Side-chain changes in a nanobody designed against a bacterial DUF503 protein

The target was a bacterial DUF503 domain-containing protein with this sequence: MVVGVLKLRFRLFGVASLKEKRKVVKGIIGRIQTHFQAAAAETDLNDLHQSAEVGVTIVGNDARLINSRLDKIVDAVEAWGLAVITESEMEIIHL

The starting nanobody, numbered sequentially along its chain, was: EVQLVESGGGVVQPGGSLRLSCAASGFTFRRATMYWYRQAAGIERELIASILANGRTQYVDSVKGRFTISRDNSENTMYLQMNSLRAEDTGLYYCAALVRRRGFSDIRYDRPYWGQGTLVTVSS

This is the structural model for those sequences.
Amino acid sequence: MVVGVLKLRFRLFGVASLKEKRKVVKGIIGRIQTHFQAAAAETDLNDLHQSAEVGVTIVGNDARLINSRLDKIVDAVEAWGLAVITESEMEIIHL
Amino acid sequence: EVQLVESGGGVVQPGGSLRLSCAASGFTFRRATMYWYRQAAGIERELIASILANGRTQYVDSVKGRFTISRDNSENTMYLQMNSLRAEDTGLYYCAALVRRRGFSDIRYDRPYWGQGTLVTVSS
């Protein structure tokens, strides 16, 4: 069993409150879930209105395919332009 | 090795203009997201503008309409045109680049590379 983990950190522009931030972050998470059928959630920085961390996971049996899918997720998130990616981290876990 | 070299900082009066440059080498510039940060005395670095590989730009509200980020992929150079400068714009301005690595790896960290900064002083 192979698990792909992606962690994205964002800077949010034009956001003045936690309520506005949560709408943007929920939008990103929802698009990831819909377009890639991946698990996604805000995983840190929850109390900061100008920053967010989103975690993404996928499961399968092919590490190269999982790597490719995570790369496509990063590309899509960047292209949507809802927030600016400032860091990304990816790990492939063999269980 | 990745290098980012800022230039164009200086002393300017309020209402004046400056143009900052960031010369980049050691990575595929056209594929990188580029950033301008600034740091005022006693404050953490603040991201003020970004430009994606496809040319999409973002600005914080405090500089929107006054600052323009741009890139020239043929010269591997990013710019920040700063107009209508204010005293609160005084600080050290950093270029940064997020370089996405390629190839299969079990672990990958993509974090910004940083320049040394260029000083902008807006004296009243």

All structures and binding outcomes described here were computed, and none was measured by experiment.

In the first step, F104L+P112N, the modelled interface deteriorated relative to the starting baseline. In the binder's CDR3 loop, Leu104 still lay against target Ala63, Arg64 and Asn67, while Asn112 lost proline's faint contact with target Glu87. Nearby, binder Leu98 and Arg111 parted from target Thr86 and Glu87, respectively. Neither change could be blamed alone, and both were dropped.

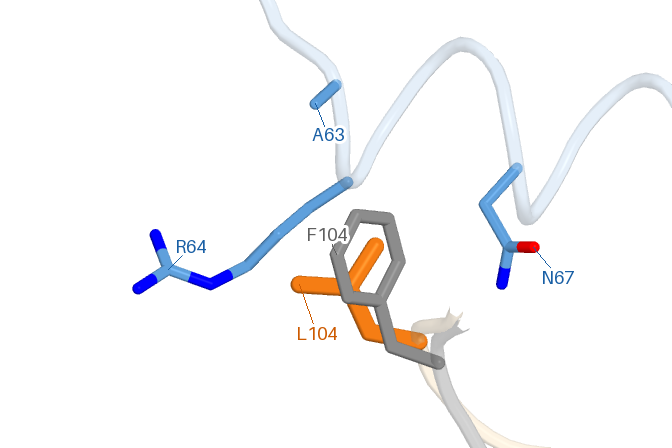
F104L beside target Ala63, Arg64 and Asn67, with the old side chain gray, the new one orange and target residues blue. Each close-up shows one of several predicted models, with close polar atoms joined by dashes; the text counts only contacts that most of the models share.

The next step, R108K+Y109K, was predicted to boost binding and became the baseline. Lys108 preserved arginine's contacts with target Asn67, Asp71 and Met90. Where tyrosine had only rested against target Glu89, Lys109 added a salt bridge, and binder Arg111 also paired with that glutamate. Better charge matching plausibly helped, although the two changes were not separated.

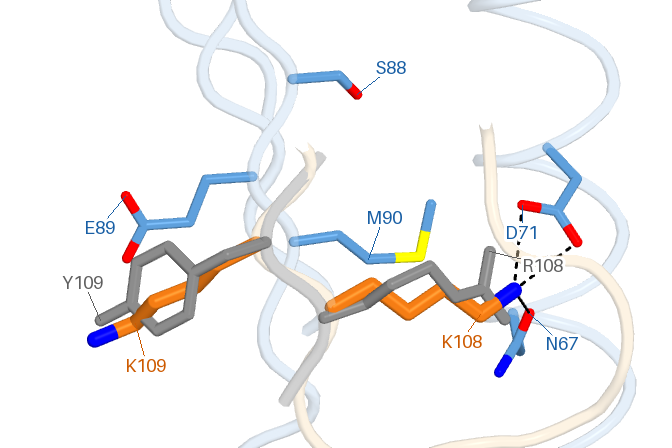
R108K+Y109K with target Asn67, Asp71, Ser88, Glu89 and Met90.

R100Q left predicted binding about the same and was not kept. In CDR3, Arg100 had formed salt bridges with Asp75 and Glu78 on a target helix and also touched Asp71 and Val74. Glutamine offered just a hydrogen bond to Glu78, but binder Arg102 settled against Asp71 and Val74, perhaps compensating.

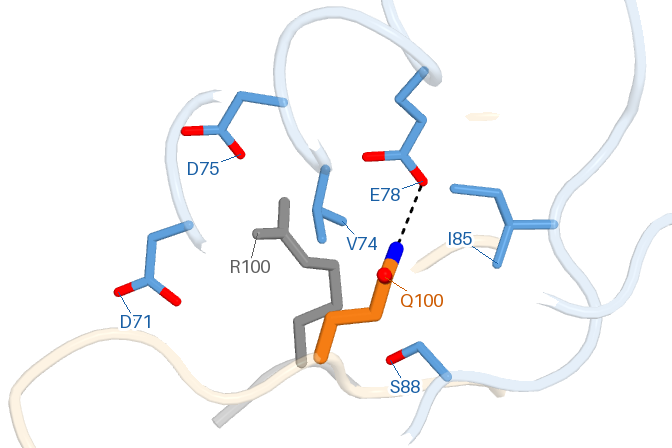
R100Q with target Asp71, Val74, Asp75 and Glu78.

F104W+I107D was disfavored by the calculation and set aside. Trp104 covered the same target residues as phenylalanine. Ile107, however, had leaned on target Glu91, which Asp107 only grazed, and binder Lys108 lost its hydrogen bond to target Asn67. Repulsion between the aspartate and Glu91 was a possible cause.

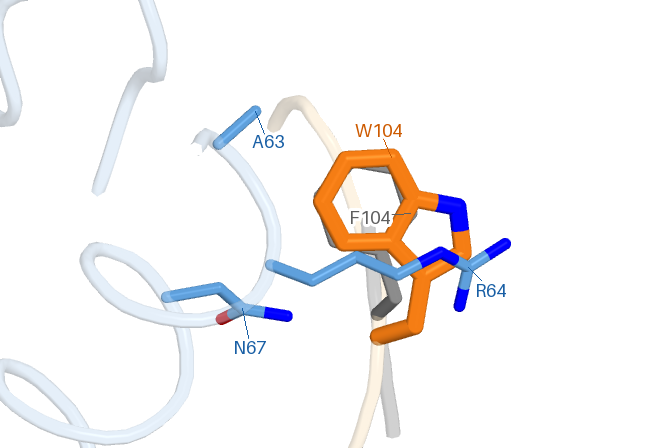
F104W with target Ala63, Arg64 and Asn67.

With P112G, the modelled interface deteriorated sharply, and proline stayed. Pro112 had merely brushed target Thr86 and Glu87; glycine still brushed Thr86, while binder Arg111 no longer rested against Glu87. These small differences did not explain so large an effect. Proline restricts the backbone, so it may have held CDR3 in a useful shape.

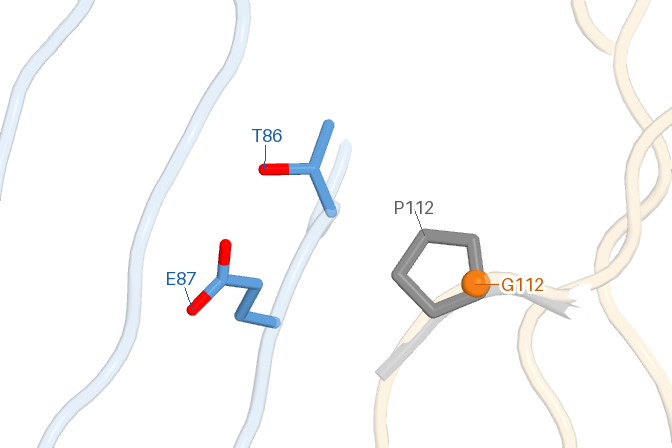
P112G with target Thr86 and Glu87.

K108N was predicted to diminish binding, so the baseline stood. Asn108 kept the backbone hydrogen bond to target Met90 but gave up lysine's packing there, its salt bridge to target Asp71 and its hydrogen bond to target Asn67. Arginine had made all these contacts too, suggesting that the site called for a long, positive side chain.

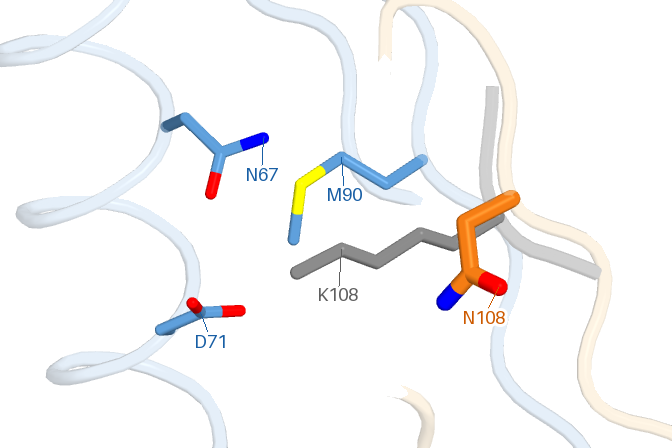
K108N with target Asn67, Asp71 and Met90.

In the binder's CDR2, S50M+R56S was disfavored by the calculation and discarded. Met50 reached target Phe13 in addition to Val84, which serine already touched. Ser56 made no lasting contact, whereas arginine had lain against target Gly81. Either extra bulk at position 50 or lost reach at position 56 could have been responsible.

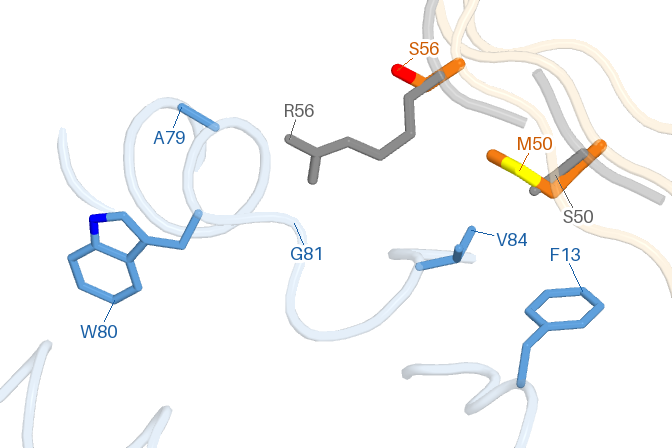
S50M+R56S with target Phe13, Ala79, Trp80, Gly81 and Val84.

After K109R, the modelled interface was essentially unchanged, and lysine remained. Either side chain lay along target Glu89 and formed a salt bridge with it, so the two positive groups appeared interchangeable.

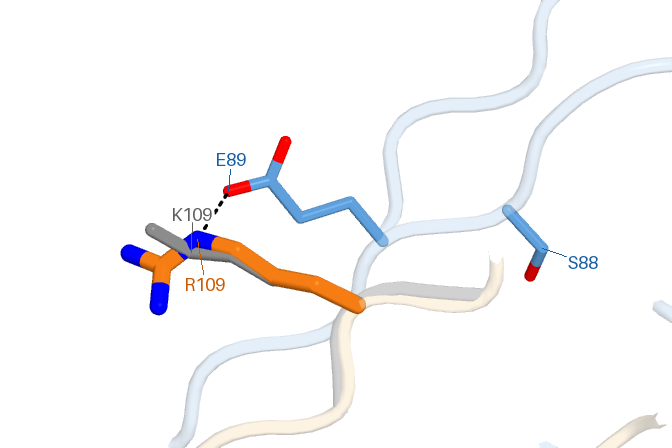
K109R with target Ser88 and Glu89.

With D106Y, the modelled interface improved, giving a new baseline. Asp106 in CDR3 had contributed only a backbone hydrogen bond to target Ile92. Tyrosine kept that bond, nestled against target Ala63, Ile92 and His94, and hydrogen-bonded to His94. The longer side chain probably helped by engaging surface that aspartate had left unused.

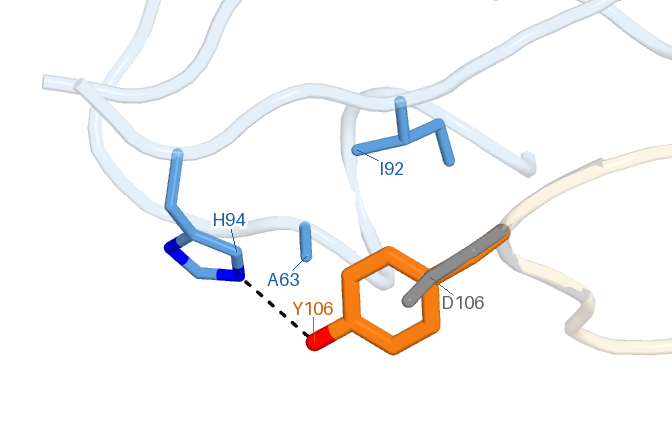
D106Y with target Ala63, Ile92 and His94.

R56M made little difference to predicted binding and was not adopted. Methionine maintained the contact with target Gly81 but lacked arginine's hydrogen bond to the backbone of target Ala79. Neither that bond nor the positive charge seemed essential.

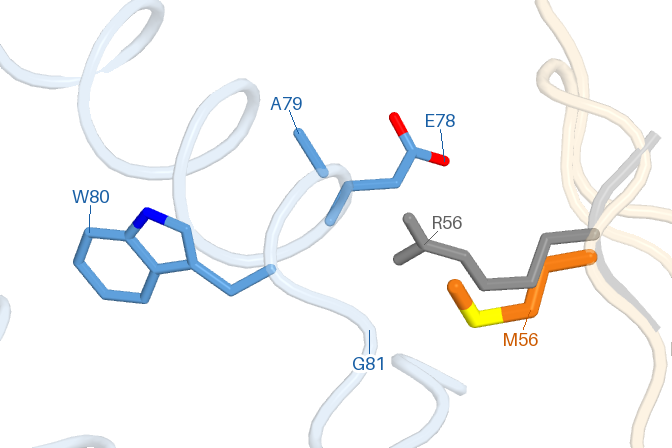
R56M with target Glu78, Ala79, Trp80 and Gly81.

The calculation disfavored S50L, and serine was retained. Like methionine earlier, leucine touched both target Phe13 and Val84, but its binder neighbors lost contacts: Leu52 with target Glu78, and Gln58 with Val84. A bulky residue here seemed to crowd the surrounding side chains, even while touching more of the target itself.

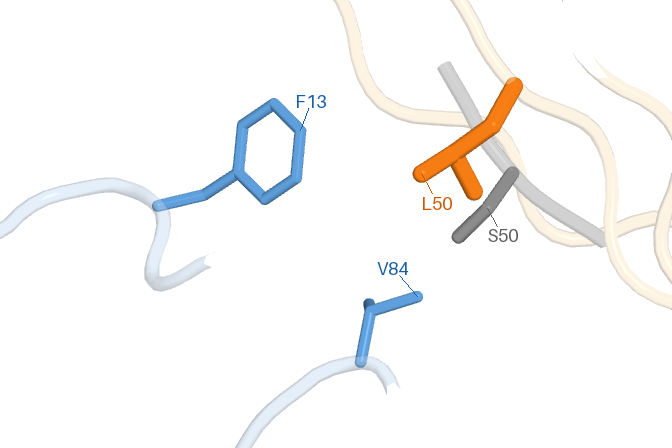
S50L with target Phe13 and Val84.

Q58F, also in CDR2, was predicted to boost binding and joined the baseline. Phenylalanine met target Phe13 and Val84 just as glutamine had, but an aromatic ring presumably suited these nonpolar partners better than an amide. Binder Tyr35, Leu52 and Arg56 gained interactions with target Thr86, Val84 and Gly81, respectively, while binder Thr33 and Leu52 let go of target Glu78.

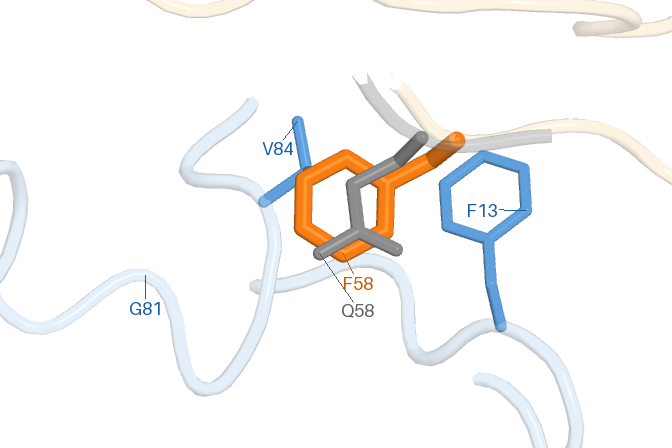
Q58F with target Phe13, Gly81 and Val84.

The step to G103N was neutral in the calculation, and glycine stayed in CDR3. Its backbone had hydrogen-bonded to target Asn67, which Asn103 only skimmed. Binder Arg100 gained a salt bridge to target Asp71 as binder Lys109 lost its bridge to target Glu89, so gains and losses may have cancelled.

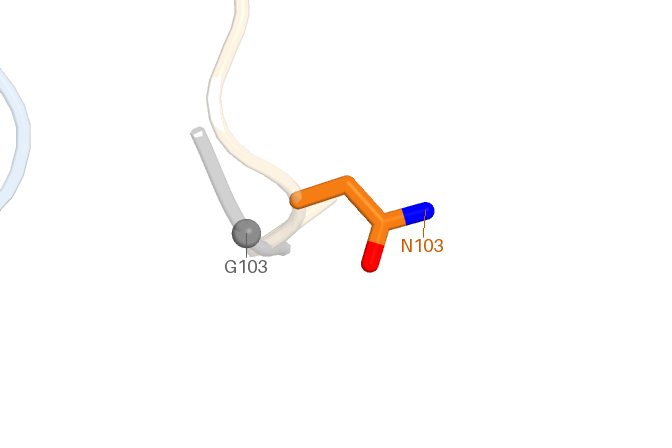
G103N, with no target residue near enough to be drawn.

F104W alone left the modelled interface about as good as before and was not carried forward. Both rings lay against target Ala63, Arg64 and Asn67. This tolerance pointed to I107D as the likelier cause of the earlier paired setback, though the baseline had since changed.

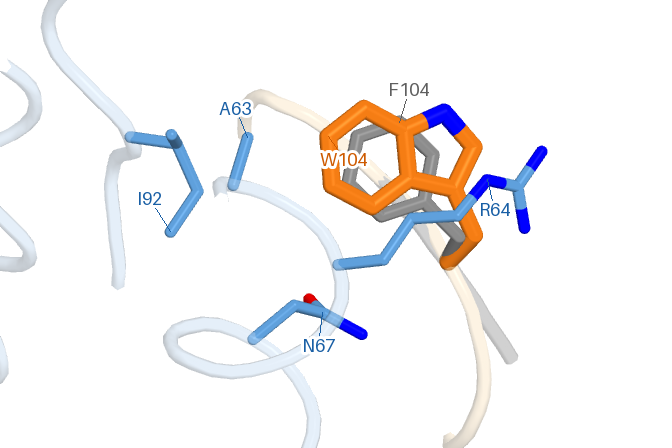
F104W with target Ala63, Arg64, Asn67 and Ile92.

K109R was then applied to the updated baseline, with no appreciable effect on predicted binding. Arginine again reproduced lysine's packing and salt bridge with target Glu89, and lysine was kept.

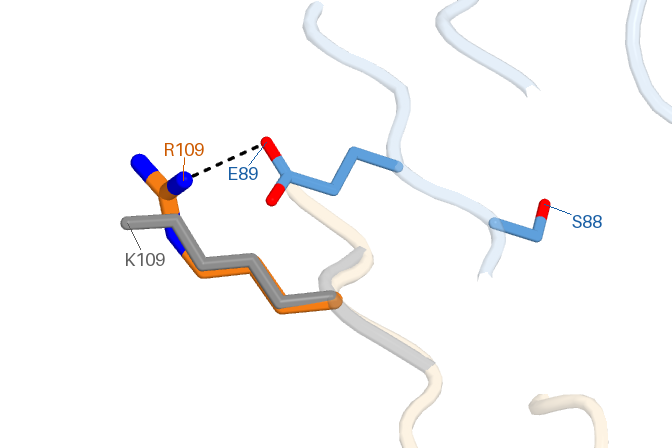
K109R beside target Ser88 and Glu89.

Y106E+R111K came out roughly level in the calculation, leaving the baseline in place. Glu106 lost tyrosine's contact with target Ala63 but preserved the packing and hydrogen bonds with target Ile92 and His94, suggesting that reach mattered more than aromaticity. Lys111 still touched target Glu87 but lacked arginine's salt bridges to Glu87 and Glu89, and binder Lys109 lost its bridge as well. Those charge pairs may have been dispensable, unless the two changes offset each other.

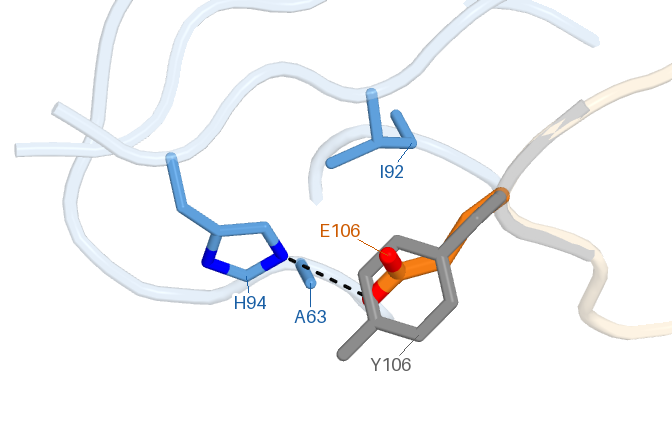
Y106E with target Ala63, Ile92 and His94.

F58A+R111Q was predicted to diminish binding and was dropped. Ala58 still touched target Phe13 but no longer Val84, which also lost contact with binder Tyr35, Ser50 and Leu52. Gln111 stayed against target Glu87 without salt bridges. Because a similar loss of bridges had just been tolerated, the loosened cluster around Val84 was the likelier cause.

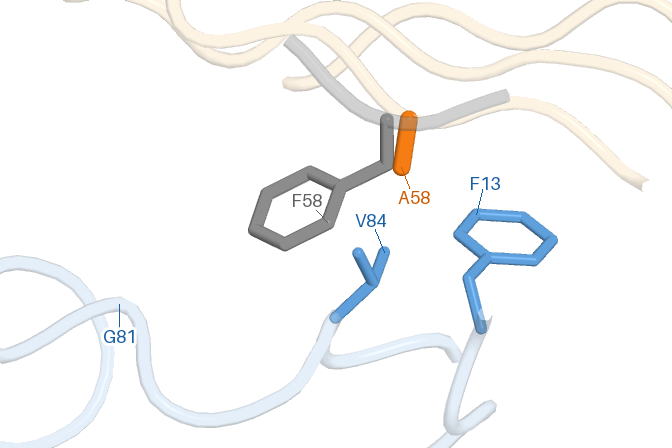
F58A with target Phe13, Gly81 and Val84.

L98T was strongly disfavored by the calculation, so leucine remained. Near the start of CDR3, Leu98 had pressed against target Ile85 and Thr86; threonine replaced this with a hydrogen bond to the Thr86 backbone. Binder Arg100, Lys109 and Asp110 also lost interactions, although Asp110 gained a hydrogen bond to target Ser88. Leucine's nonpolar bulk may have helped seat the whole loop.

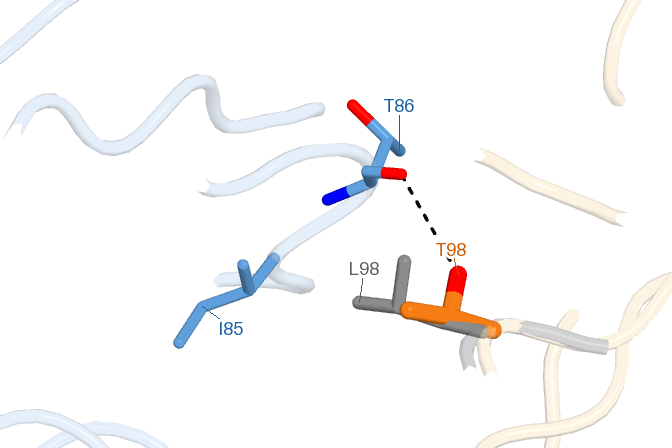
L98T with target Ile85 and Thr86.

With G103D, the modelled interface held about steady, and the change was not kept. Like asparagine, aspartate lost glycine's backbone hydrogen bond to target Asn67, and binder Lys109 lost its salt bridge. In possible compensation, binder Lys108 hydrogen-bonded to Asn67 and binder Arg102 paired with target Glu78.

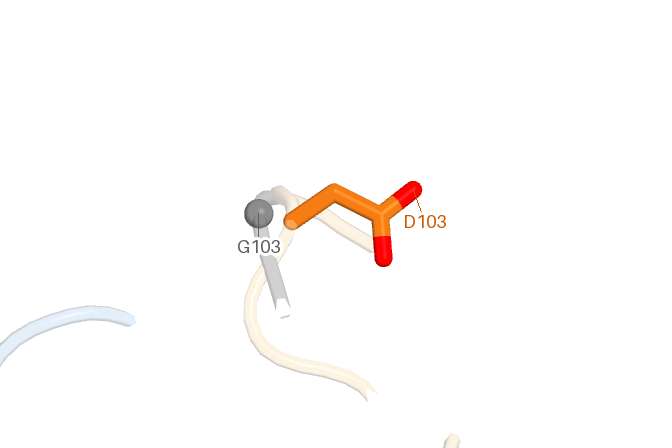
G103D, with no target residue within drawing distance.

The best design overall carried Q58F+D106Y+R108K+Y109K. Its interface was modelled with confidence and was predicted to be far better than that of the starting nanobody. Its sequence was: EVQLVESGGGVVQPGGSLRLSCAASGFTFRRATMYWYRQAAGIERELIASILANGRTFYVDSVKGRFTISRDNSENTMYLQMNSLRAEDTGLYYCAALVRRRGFSYIKKDRPYWGQGTLVTVSS

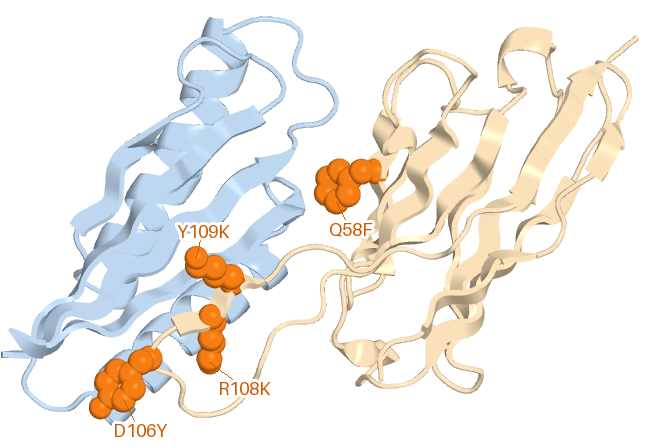
The final complex, with the target pale blue, the binder pale orange and the side chains that differ from the start as orange spheres.

Taken together, the predictions favored a CDR3 that ran along the target strand, with backbone hydrogen bonds from binder positions 106, 108 and 110 to target Ile92, Met90 and Ser88. They favored leucine at 98 against target Ile85 and Thr86, proline at 112, and a residue at 106 long enough to reach target His94. Facing the target's acidic Asp71 and Glu89, long positive side chains suited positions 108 and 109. Either phenylalanine or tryptophan served at 104 against the target helix, while in CDR2, phenylalanine at 58 and a small serine at 50 best matched target Phe13 and Val84.

Binder positions 56, 100 and 103 tolerated the single changes tried. The predictions weighed most heavily against a small polar residue at 98 and glycine at 112, and also against bulk at 50 and a short neutral residue at 108. On the less direct evidence of paired changes, they discouraged an acid at 107 and alanine at 58.